Engineer: The target is a thioredoxin domain-containing protein from Pseudomonas, possibly just one domain of it: MTLQSVDASTFEAVVLKSSVPVIVLFSDESKKSSKNMTSSLETAAEDQGSKIKVVNKALDKSGPIEKNPAYDVQSAPTTLFFKNGKLERTIVGFYNYSDVFKAWVDELAKA

The starting nanobody has 113 residues: QVQLQESGGGLVQAGGSLRLSCAASGNIDEDIPLGWYRQAPGKEREFVAAIEYSGRAYYADSVKGRFTISRDNAKNTVYLQMNSLKPEDTAVYYCASGNQEYWGQGTQVTVSS

Co-folded model of the target and the binder:
């Protein structure tokens, strides 16, 4: 299952103005850990269904989203959780969709 | 590099208690929880408990109410207090990072009936 992609021009509409919580993966296709985190987030999207939206953004270290001081995304994979336009959690690195990470996603998905 | 060292395992009768410790050293990221996994002979390794730097804890259903995880951030040490132990809790207990990147050597816990 391929995650929907966003870029700097679509980020506000797709992520910040979403009516459901959004998980954003900042990714780099050349890194194994980023590919592994993509797989974990695909599993999370399947598990949570319509309760959340999960999207991918190719990491652009000099981009306006990544350089925003509130987000400050410096590496891939980095995962940001948004709810009602607010950043709720920052996760750096790869996590399997199980145990603690699944608990974080379950928490985000609650109404 | 992160190093995790467990201690506190041993032999205990059913209904008894043990306290495991995990000393963490190296450049551990405060955003990565630390925790415990266990593996009984012939079984897959399973999650037991984890704790964030903030003190927020997570537990497997099989140990809720019996085990308590805590941490002393000044000592970079995580503890697992195991009460009301059952023979089913017999396993090698591993300290691990929540993303499972770092693992300790394991400490044996044996609960006799």
């Amino acid at each position: 299952m391929t995650l929907q992609s966003v870029d700097a021009s679509t980020f506000e509409a797709v992520v910040l103005k979403s009516s459901v919580p959004v998980i954003v993966l900042f990714s780099d296709e050349s890194k194994k850990s980023s590919k592994n985190m993509t797989s974990s987030l695909e599993t999370a999207a399947e598990d949570q269904g319509s309760k959340i939206k999960v999207v991918n953004k190719a990491l652009d270290k000099s981009g306006p989203i990544e350089k925003n001081p509130a987000y400050d995304v410096q590496s891939a994979p980095t995962t940001l959780f948004f709810k009602n336009g607010k950043l709720e959690r920052t996760i750096v690195g790869f996590y399997n969709y199980s145990d603690v990470f699944k608990a974080w996603v379950d928490e985000l998905a609650k109404a | 590099q992160v190093q995790l060292q467990e201690s506190g395992g041993g032999l205990v009768q059913a209904g008894g208690s043990l306290r495991l410790s995990c000393a963490a050293s190296g450049n551990i990221d405060e955003d990565i929880p630390l925790g415990w996994y266990r593996q009984a002979p012939g079984k897959e390794r399973e999650f037991v408990a984890a704790i964030e730097y903030s003190g927020r804890a997570y537990y497997a259903d099989s140990v809720k109410g019996r085990f308590t995880i805590s941490r002393d951030n000044a000592k970079n040490t995580v503890y697992l207090q195991m009460n009301s132990l059952k023979p089913e809790d017999t396993a090698v207990y591993y300290c691990a990072s929540g993303n499972q990147e770092y693992w300790g050597q394991g400490t044996q816990v044996t609960v006799s009936s």

How does it sit?

Analyst: All structures here are computed, and each rise or fall in binding is a prediction that no measurement has confirmed. Numbering runs sequentially along each chain, without an antibody scheme.

The nanobody covers a target helix and the neighboring loop and strand. Its CDR1 residue Pro33 rests against the target's Tyr95 and Trp104. In CDR2, Glu52 forms a salt bridge with the target's Arg89, and both touches and hydrogen-bonds to Trp104. The binder's Arg56 pairs with the target's Glu107 but lies near the like-charged Arg89. Its Tyr58 covers the target's Val100 and Ala103 and hydrogen-bonds to Trp104. Framework Phe47 meets the target's Asp99, and Asn99 in CDR3 lies against the target's Tyr95.

Engineer: What happens with glycine in place of the binder's Pro33 and alanine in place of Tyr58?

Analyst: Predicted binding is weaker, and the complex cannot be placed reliably. Both mutations remove rings that lie against the target, and alanine cannot keep the hydrogen bond to Trp104. Either loss could be responsible.

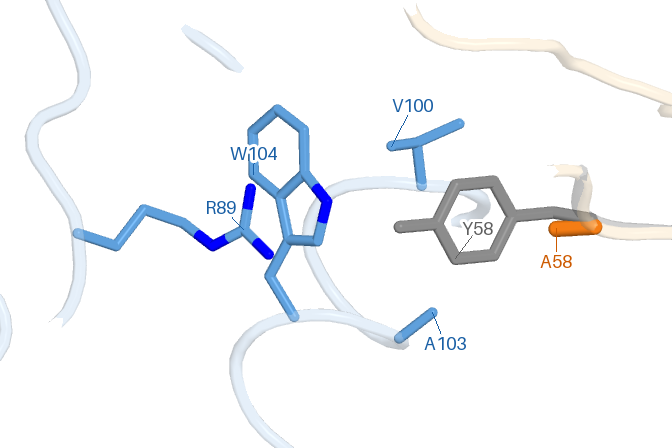
Alanine in place of Tyr58, laid onto the earlier pose, with the old side chain gray, the new one orange and the target's Arg89, Val100, Ala103 and Trp104 blue. Here and below, any dashes link polar atoms that lie close in one sampled model; the description keeps to bonds found in a majority of the models.

Engineer: And glycine in place of Pro33 with asparagine in place of Asp31, both in CDR1?

Analyst: This design is also a poorer predicted binder, with an uncertain pose. Asp31 only grazes the target's Tyr95 and Trp104, whereas Pro33 sits against both. Glycine, which loosens a backbone that proline restrains, is common to both designs and so is suspect, though it is never tested alone.

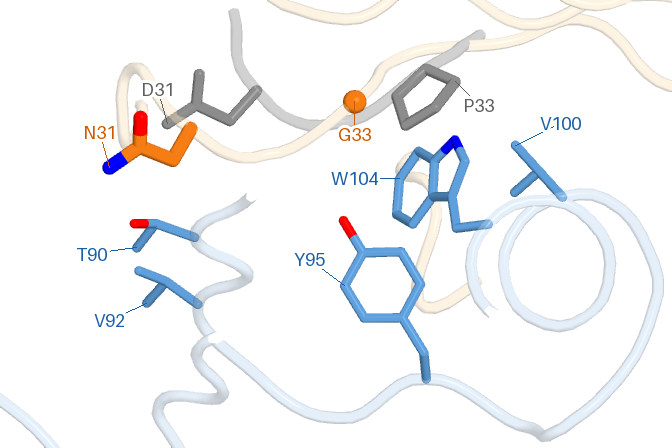
The mutations to Gly33 and Asn31 near the target's Thr90, Val92, Tyr95, Val100 and Trp104.

Engineer: What about histidine in place of Gln100 in CDR3?

Analyst: Predicted affinity increases greatly. The glutamine merely brushes the target's Asn96, while histidine hydrogen-bonds to the target's Asp99. A ring nitrogen donating to a carboxylate plausibly explains the gain. Elsewhere, the binder's Pro33 gains contact with the target's Val100, and Tyr58 leaves that valine to lean on Trp104. This becomes the best design so far, and the next mutations build on it.

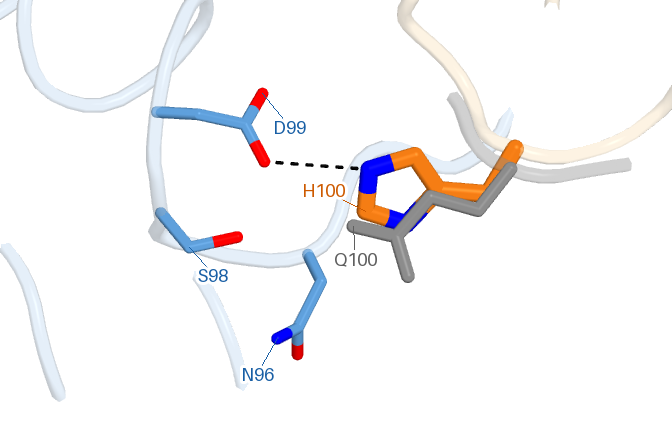
Histidine in place of Gln100 beside the target's Asn96, Ser98 and Asp99.

Engineer: How does glutamate in place of the binder's Asp31 fare?

Analyst: Predicted binding is essentially unchanged. A faint touch on the target's Tyr95 and Trp104 becomes an equally faint one on Val92 and Tyr95. The longer acid apparently finds nothing more to hold, and it is not kept.

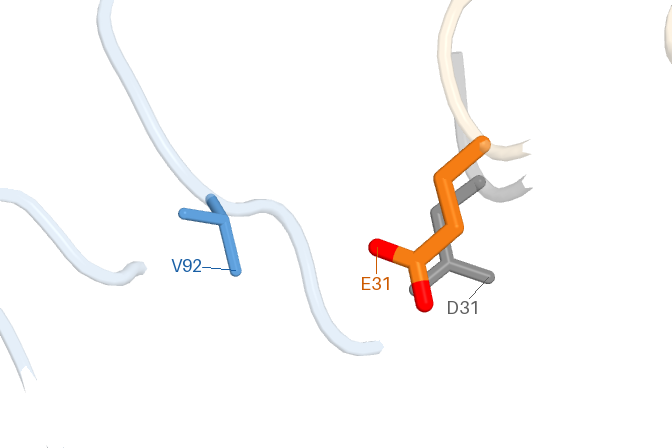
Glutamate in place of Asp31 near the target's Val92.

Engineer: And phenylalanine in place of Arg56 in CDR2?

Analyst: That is strongly disfavored by the calculation, and no dependable pose emerges. Phenylalanine removes the positive charge near the target's Arg89, but it cannot form the salt bridge with Glu107. The arginine seems to be worth more than any repulsion costs.

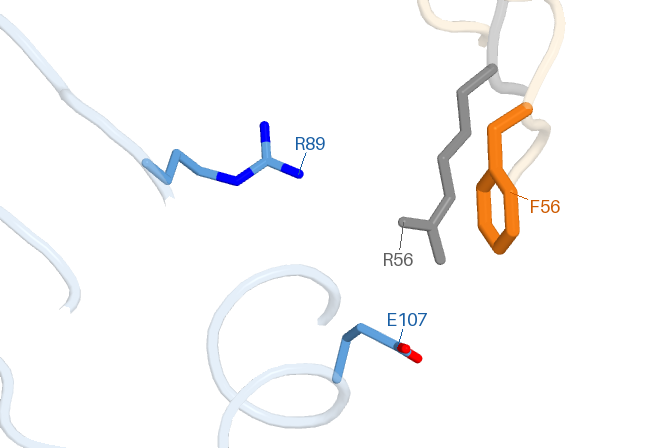
Phenylalanine in place of Arg56 with the target's Arg89 and Glu107.

Engineer: What does valine in place of Ala50, also in CDR2, do?

Analyst: It is predicted to impair binding. Alanine lightly touches the target's Val100, while valine meets Tyr95 with the nanobody docked differently. The branched side chain may not fit the original arrangement.

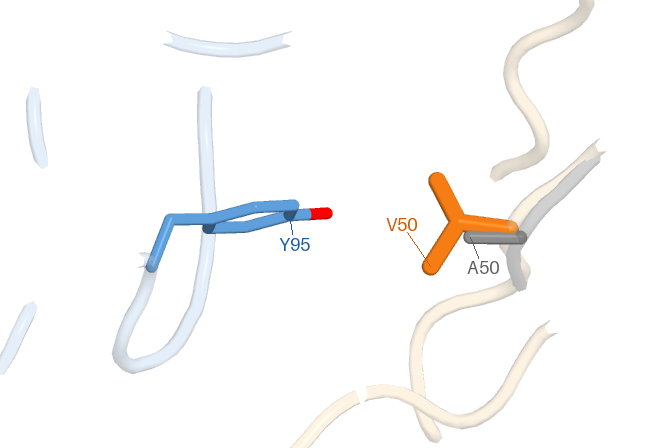
Valine in place of Ala50 near the target's Tyr95, with the old binder laid onto the new pose.

Engineer: Suppose the binder has isoleucine in place of Ala50 and leucine in place of Asn99?

Analyst: Predicted affinity decreases sharply, and the docking is unresolved. Isoleucine adds bulk beside the target's Val100, where valine is already disfavored. Leucine replaces the polar amide against Tyr95 with hydrocarbon. Their effects cannot be separated.

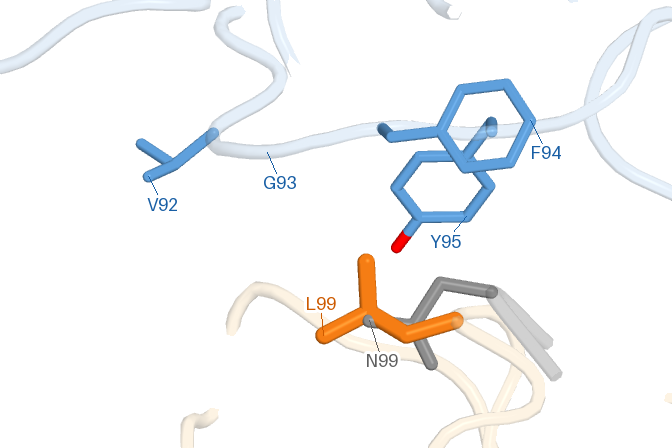
Leucine in place of Asn99, laid onto the earlier pose, with the target's Val92, Gly93, Phe94 and Tyr95.

Engineer: And glycine in place of Ala50 with glutamate in place of Gly98 in CDR3?

Analyst: This is a much poorer predicted binder, without a trustworthy pose. The binder's Gly98 lies just within reach of the target's Tyr95 and Asp99, so glutamate could bring both crowding and charge repulsion. Losing the alanine methyl near the target's Val100 may also contribute.

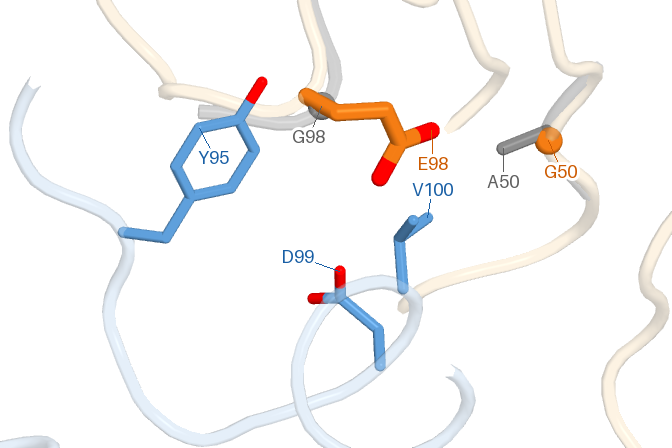
The mutations to Glu98 and Gly50, laid onto the earlier pose, with the target's Tyr95, Asp99 and Val100.

Engineer: What about glycine in place of the binder's Asn99 alone?

Analyst: Predicted binding is far weaker, and the nanobody's position becomes uncertain. Glycine removes the side chain lying against the target's Tyr95 and may also make CDR3 more flexible.

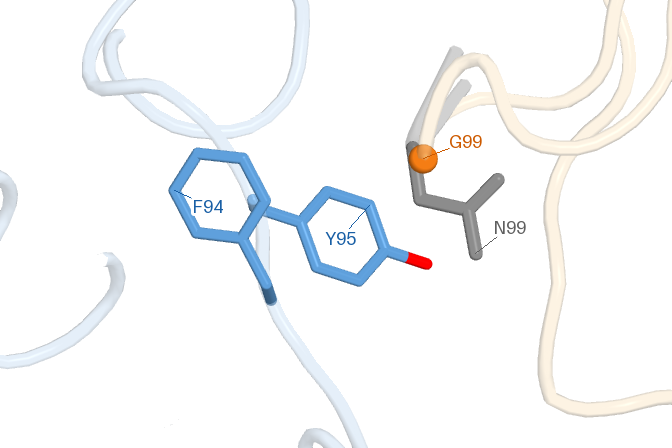
Glycine in place of Asn99, laid onto the earlier pose, with the target's Phe94 and Tyr95.

Engineer: How does tyrosine in place of the binder's Pro33 turn out?

Analyst: It is predicted to impair binding severely, leaving no reliable arrangement. Proline nestles among the target's Tyr95, Val100 and Trp104. With glycine also disfavored in its pairings, the likely requirement is a compact, rigid shape, which a large aromatic side chain does not supply.

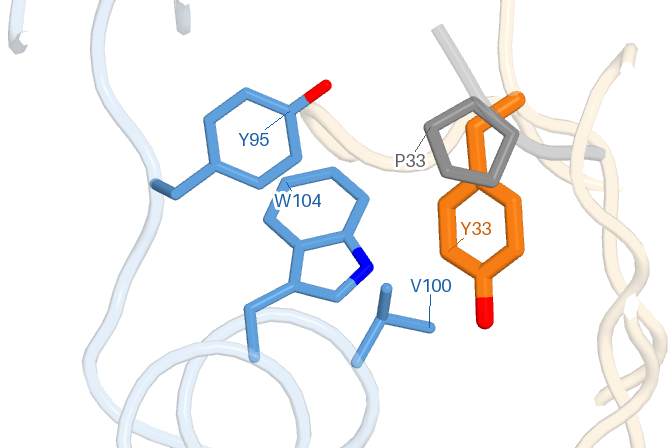
Tyrosine in place of Pro33, laid onto the earlier pose, with the target's Tyr95, Val100 and Trp104.

Engineer: And methionine in place of the binder's Gly98?

Analyst: The calculation disfavors it. Methionine makes fuller contact with the target's Tyr95 than glycine does, but the pose shifts. The binder's Asp31 gains a salt bridge with the target's Lys31 and touches and hydrogen-bonds to the target's Ser33. Meanwhile, the binder's Pro33 leaves the target's Val100 and Trp104, and Phe47 leaves the target's Asp99. A long side chain seems to displace contacts that matter more than those it brings.

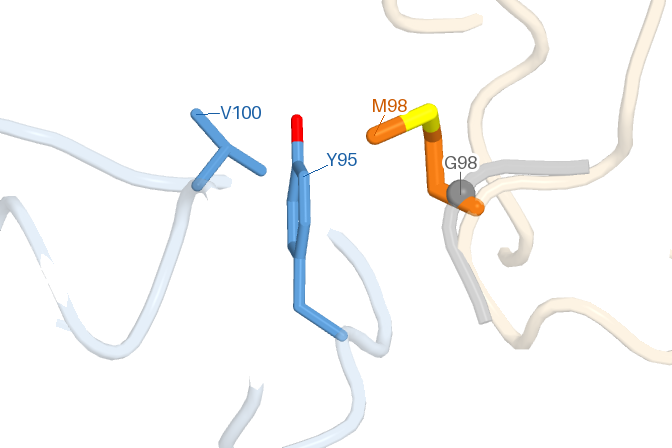
Methionine in place of Gly98 near the target's Tyr95 and Val100, with the old binder laid onto the new pose.

Engineer: What happens with glutamate in place of the binder's Arg56?

Analyst: Predicted affinity decreases steeply, and the pose cannot be trusted. An acid might pair with the target's Arg89, but it would also face Glu107, the arginine's former partner. Together with the phenylalanine result, this suggests that positive charge suits the position.

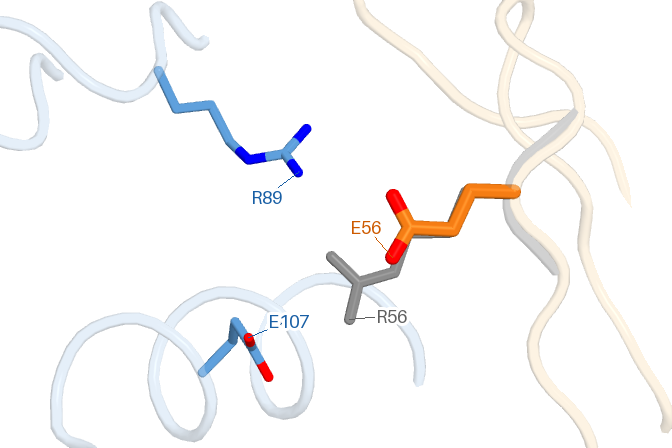
Glutamate in place of Arg56, laid onto the earlier pose, with the target's Arg89 and Glu107.

Engineer: And leucine in place of the binder's Pro33 with tryptophan in place of Glu52?

Analyst: The pair is heavily disfavored by the calculation and yields no clear docking. Leucine replaces the ring fitted among the target's Tyr95, Val100 and Trp104. Tryptophan adds bulk and removes the carboxylate that engages Arg89 and Trp104. Either could account for the drop.

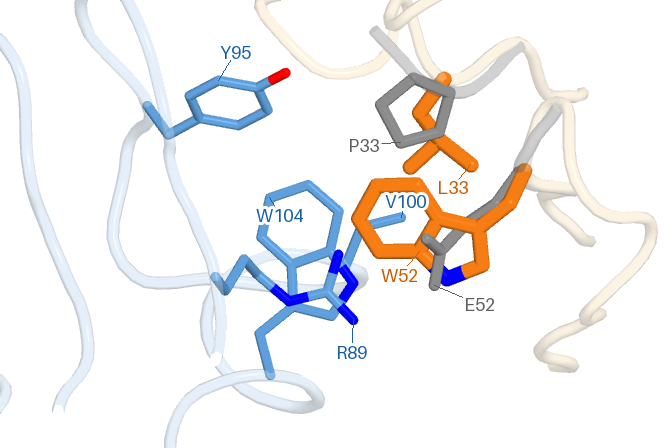
The mutations to Trp52 and Leu33, laid onto the earlier pose, with the target's Arg89, Tyr95, Val100 and Trp104.

Engineer: What about leucine in place of the binder's Asp31 and alanine in place of Gly98?

Analyst: This design is a better predicted binder. Leucine skims the target's Thr90 and Val92 as well as Tyr95 and Trp104, which the aspartate grazed. Alanine settles against the target's Val100, while the binder's Pro33 loses that contact and framework Tyr37 loses its touch and hydrogen bond with the target's Asp99. A methyl may fit where longer side chains do not, and leucine may suit its largely nonpolar neighbors, but neither can be credited alone. Both join His100 in the best design so far.

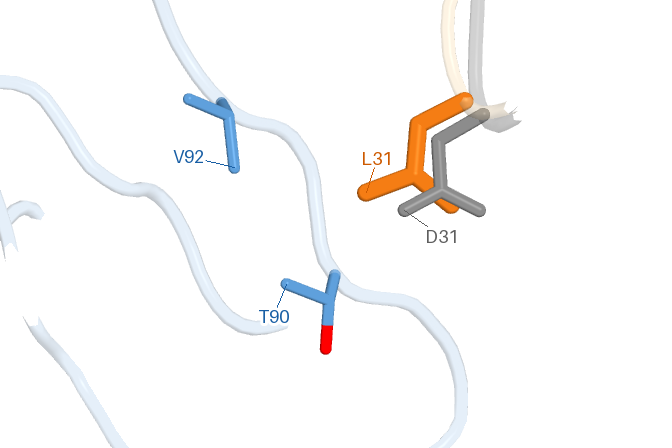
Leucine in place of Asp31 near the target's Thr90 and Val92.

Engineer: On that design, what does leucine in place of Glu52 do?

Analyst: Predicted binding is much weaker, with no convincing pose. Leucine is similar in size but can neither pair with the target's Arg89 nor accept a hydrogen bond from Trp104. That points to the carboxylate as the important feature.

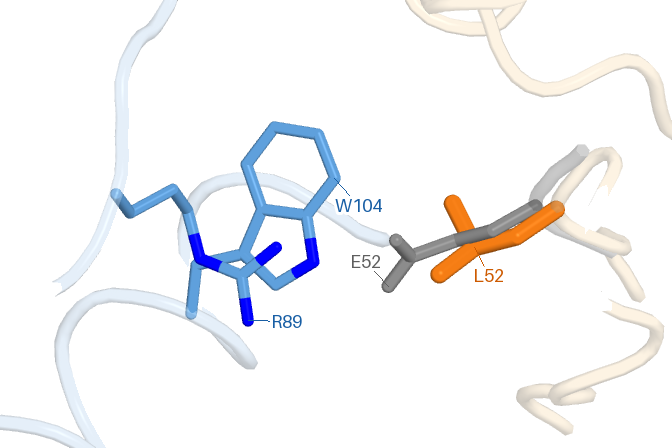
Leucine in place of Glu52 with the target's Arg89 and Trp104.

Engineer: And isoleucine in place of Tyr58 in CDR2?

Analyst: It is predicted to improve binding. Isoleucine gives up tyrosine's contact and hydrogen bond with the target's Trp104 but still covers Val100 and Ala103. The binder's Tyr37 also regains its contact and hydrogen bond with the target's Asp99. A branched hydrocarbon probably suits this nonpolar patch of helix, and the tyrosine hydroxyl appears dispensable. Ile58 is carried forward in the best design so far.

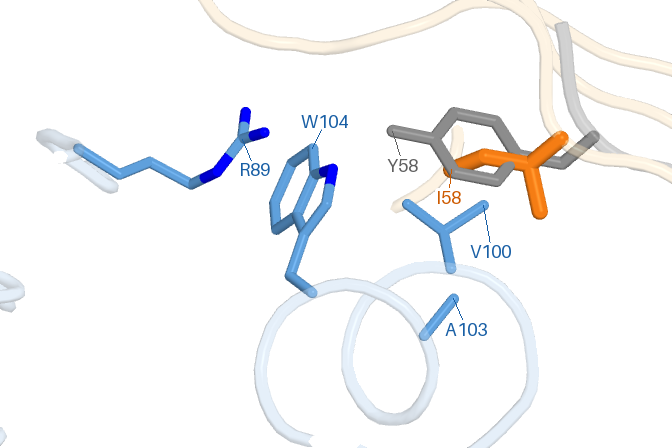
Isoleucine in place of Tyr58 with the target's Arg89, Val100, Ala103 and Trp104.

Engineer: How about valine in place of the binder's Pro33 and isoleucine in place of Ala50?

Analyst: Predicted affinity decreases by a wide margin, and the placement is unreliable. Valine removes the proline ring now resting on the target's Trp104, and isoleucine may crowd the space beside Val100. The result fits earlier ones at both positions without showing which matters more.

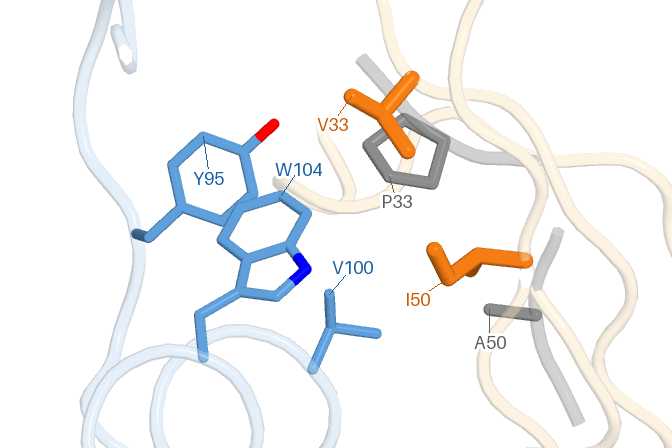
The mutations to Val33 and Ile50 with the target's Tyr95, Val100 and Trp104.

Engineer: And arginine in place of the binder's Asn99?

Analyst: That gives a poorer predicted binder. Arginine keeps the contact with the target's Tyr95, reaches Gly93 and hydrogen-bonds to the backbone of Phe94. These added contacts do not explain the decline, and asparagine stays.

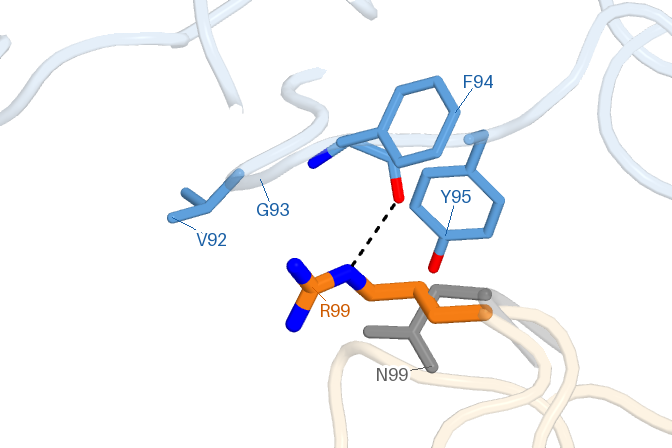
Arginine in place of Asn99 with the target's Val92, Gly93, Phe94 and Tyr95.

Engineer: Which design is best overall?

Analyst: The one carrying Leu31, Ile58, Ala98 and His100: QVQLQESGGGLVQAGGSLRLSCAASGNIDELIPLGWYRQAPGKEREFVAAIEYSGRAIYADSVKGRFTISRDNAKNTVYLQMNSLKPEDTAVYYCASANHEYWGQGTQVTVSS

Its predicted binding is far stronger than the starting design's, and its interface is modelled with confidence.

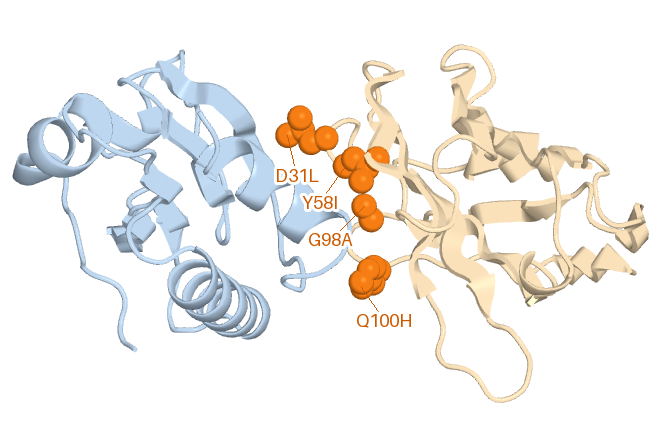
The whole final complex, with the target pale blue, the binder pale orange and the side chains that differ from the start as orange spheres.

Engineer: So what does this target want from a binder?

Analyst: The predictions favor hydrogen-bond donors for the target's Asp99, supplied by the binder's His100 and Tyr37, with Phe47 alongside. They favor an acid at binder position 52 for the target's Arg89 and Trp104. The target's Val100 and Ala103 suit modest nonpolar side chains, with Ile58 covering both and Ala98 meeting the valine. Ala98 is supported only together with Leu31, at the edge of the interface.

They also favor keeping the binder's Pro33 against the target's Trp104, Asn99 against Tyr95, and a small alanine at position 50. Arg56 is preferred to both replacements tried, although its salt bridge with the target's Glu107 is absent from the final model, so the reason remains uncertain.

The things to avoid are bulk at binder positions 33, 50 and 98, loss of the charges at 52 and 56, and either stripping or greatly lengthening the side chain at 99. In these predictions, extra contacts do not ensure a gain, especially when they come with a change of pose.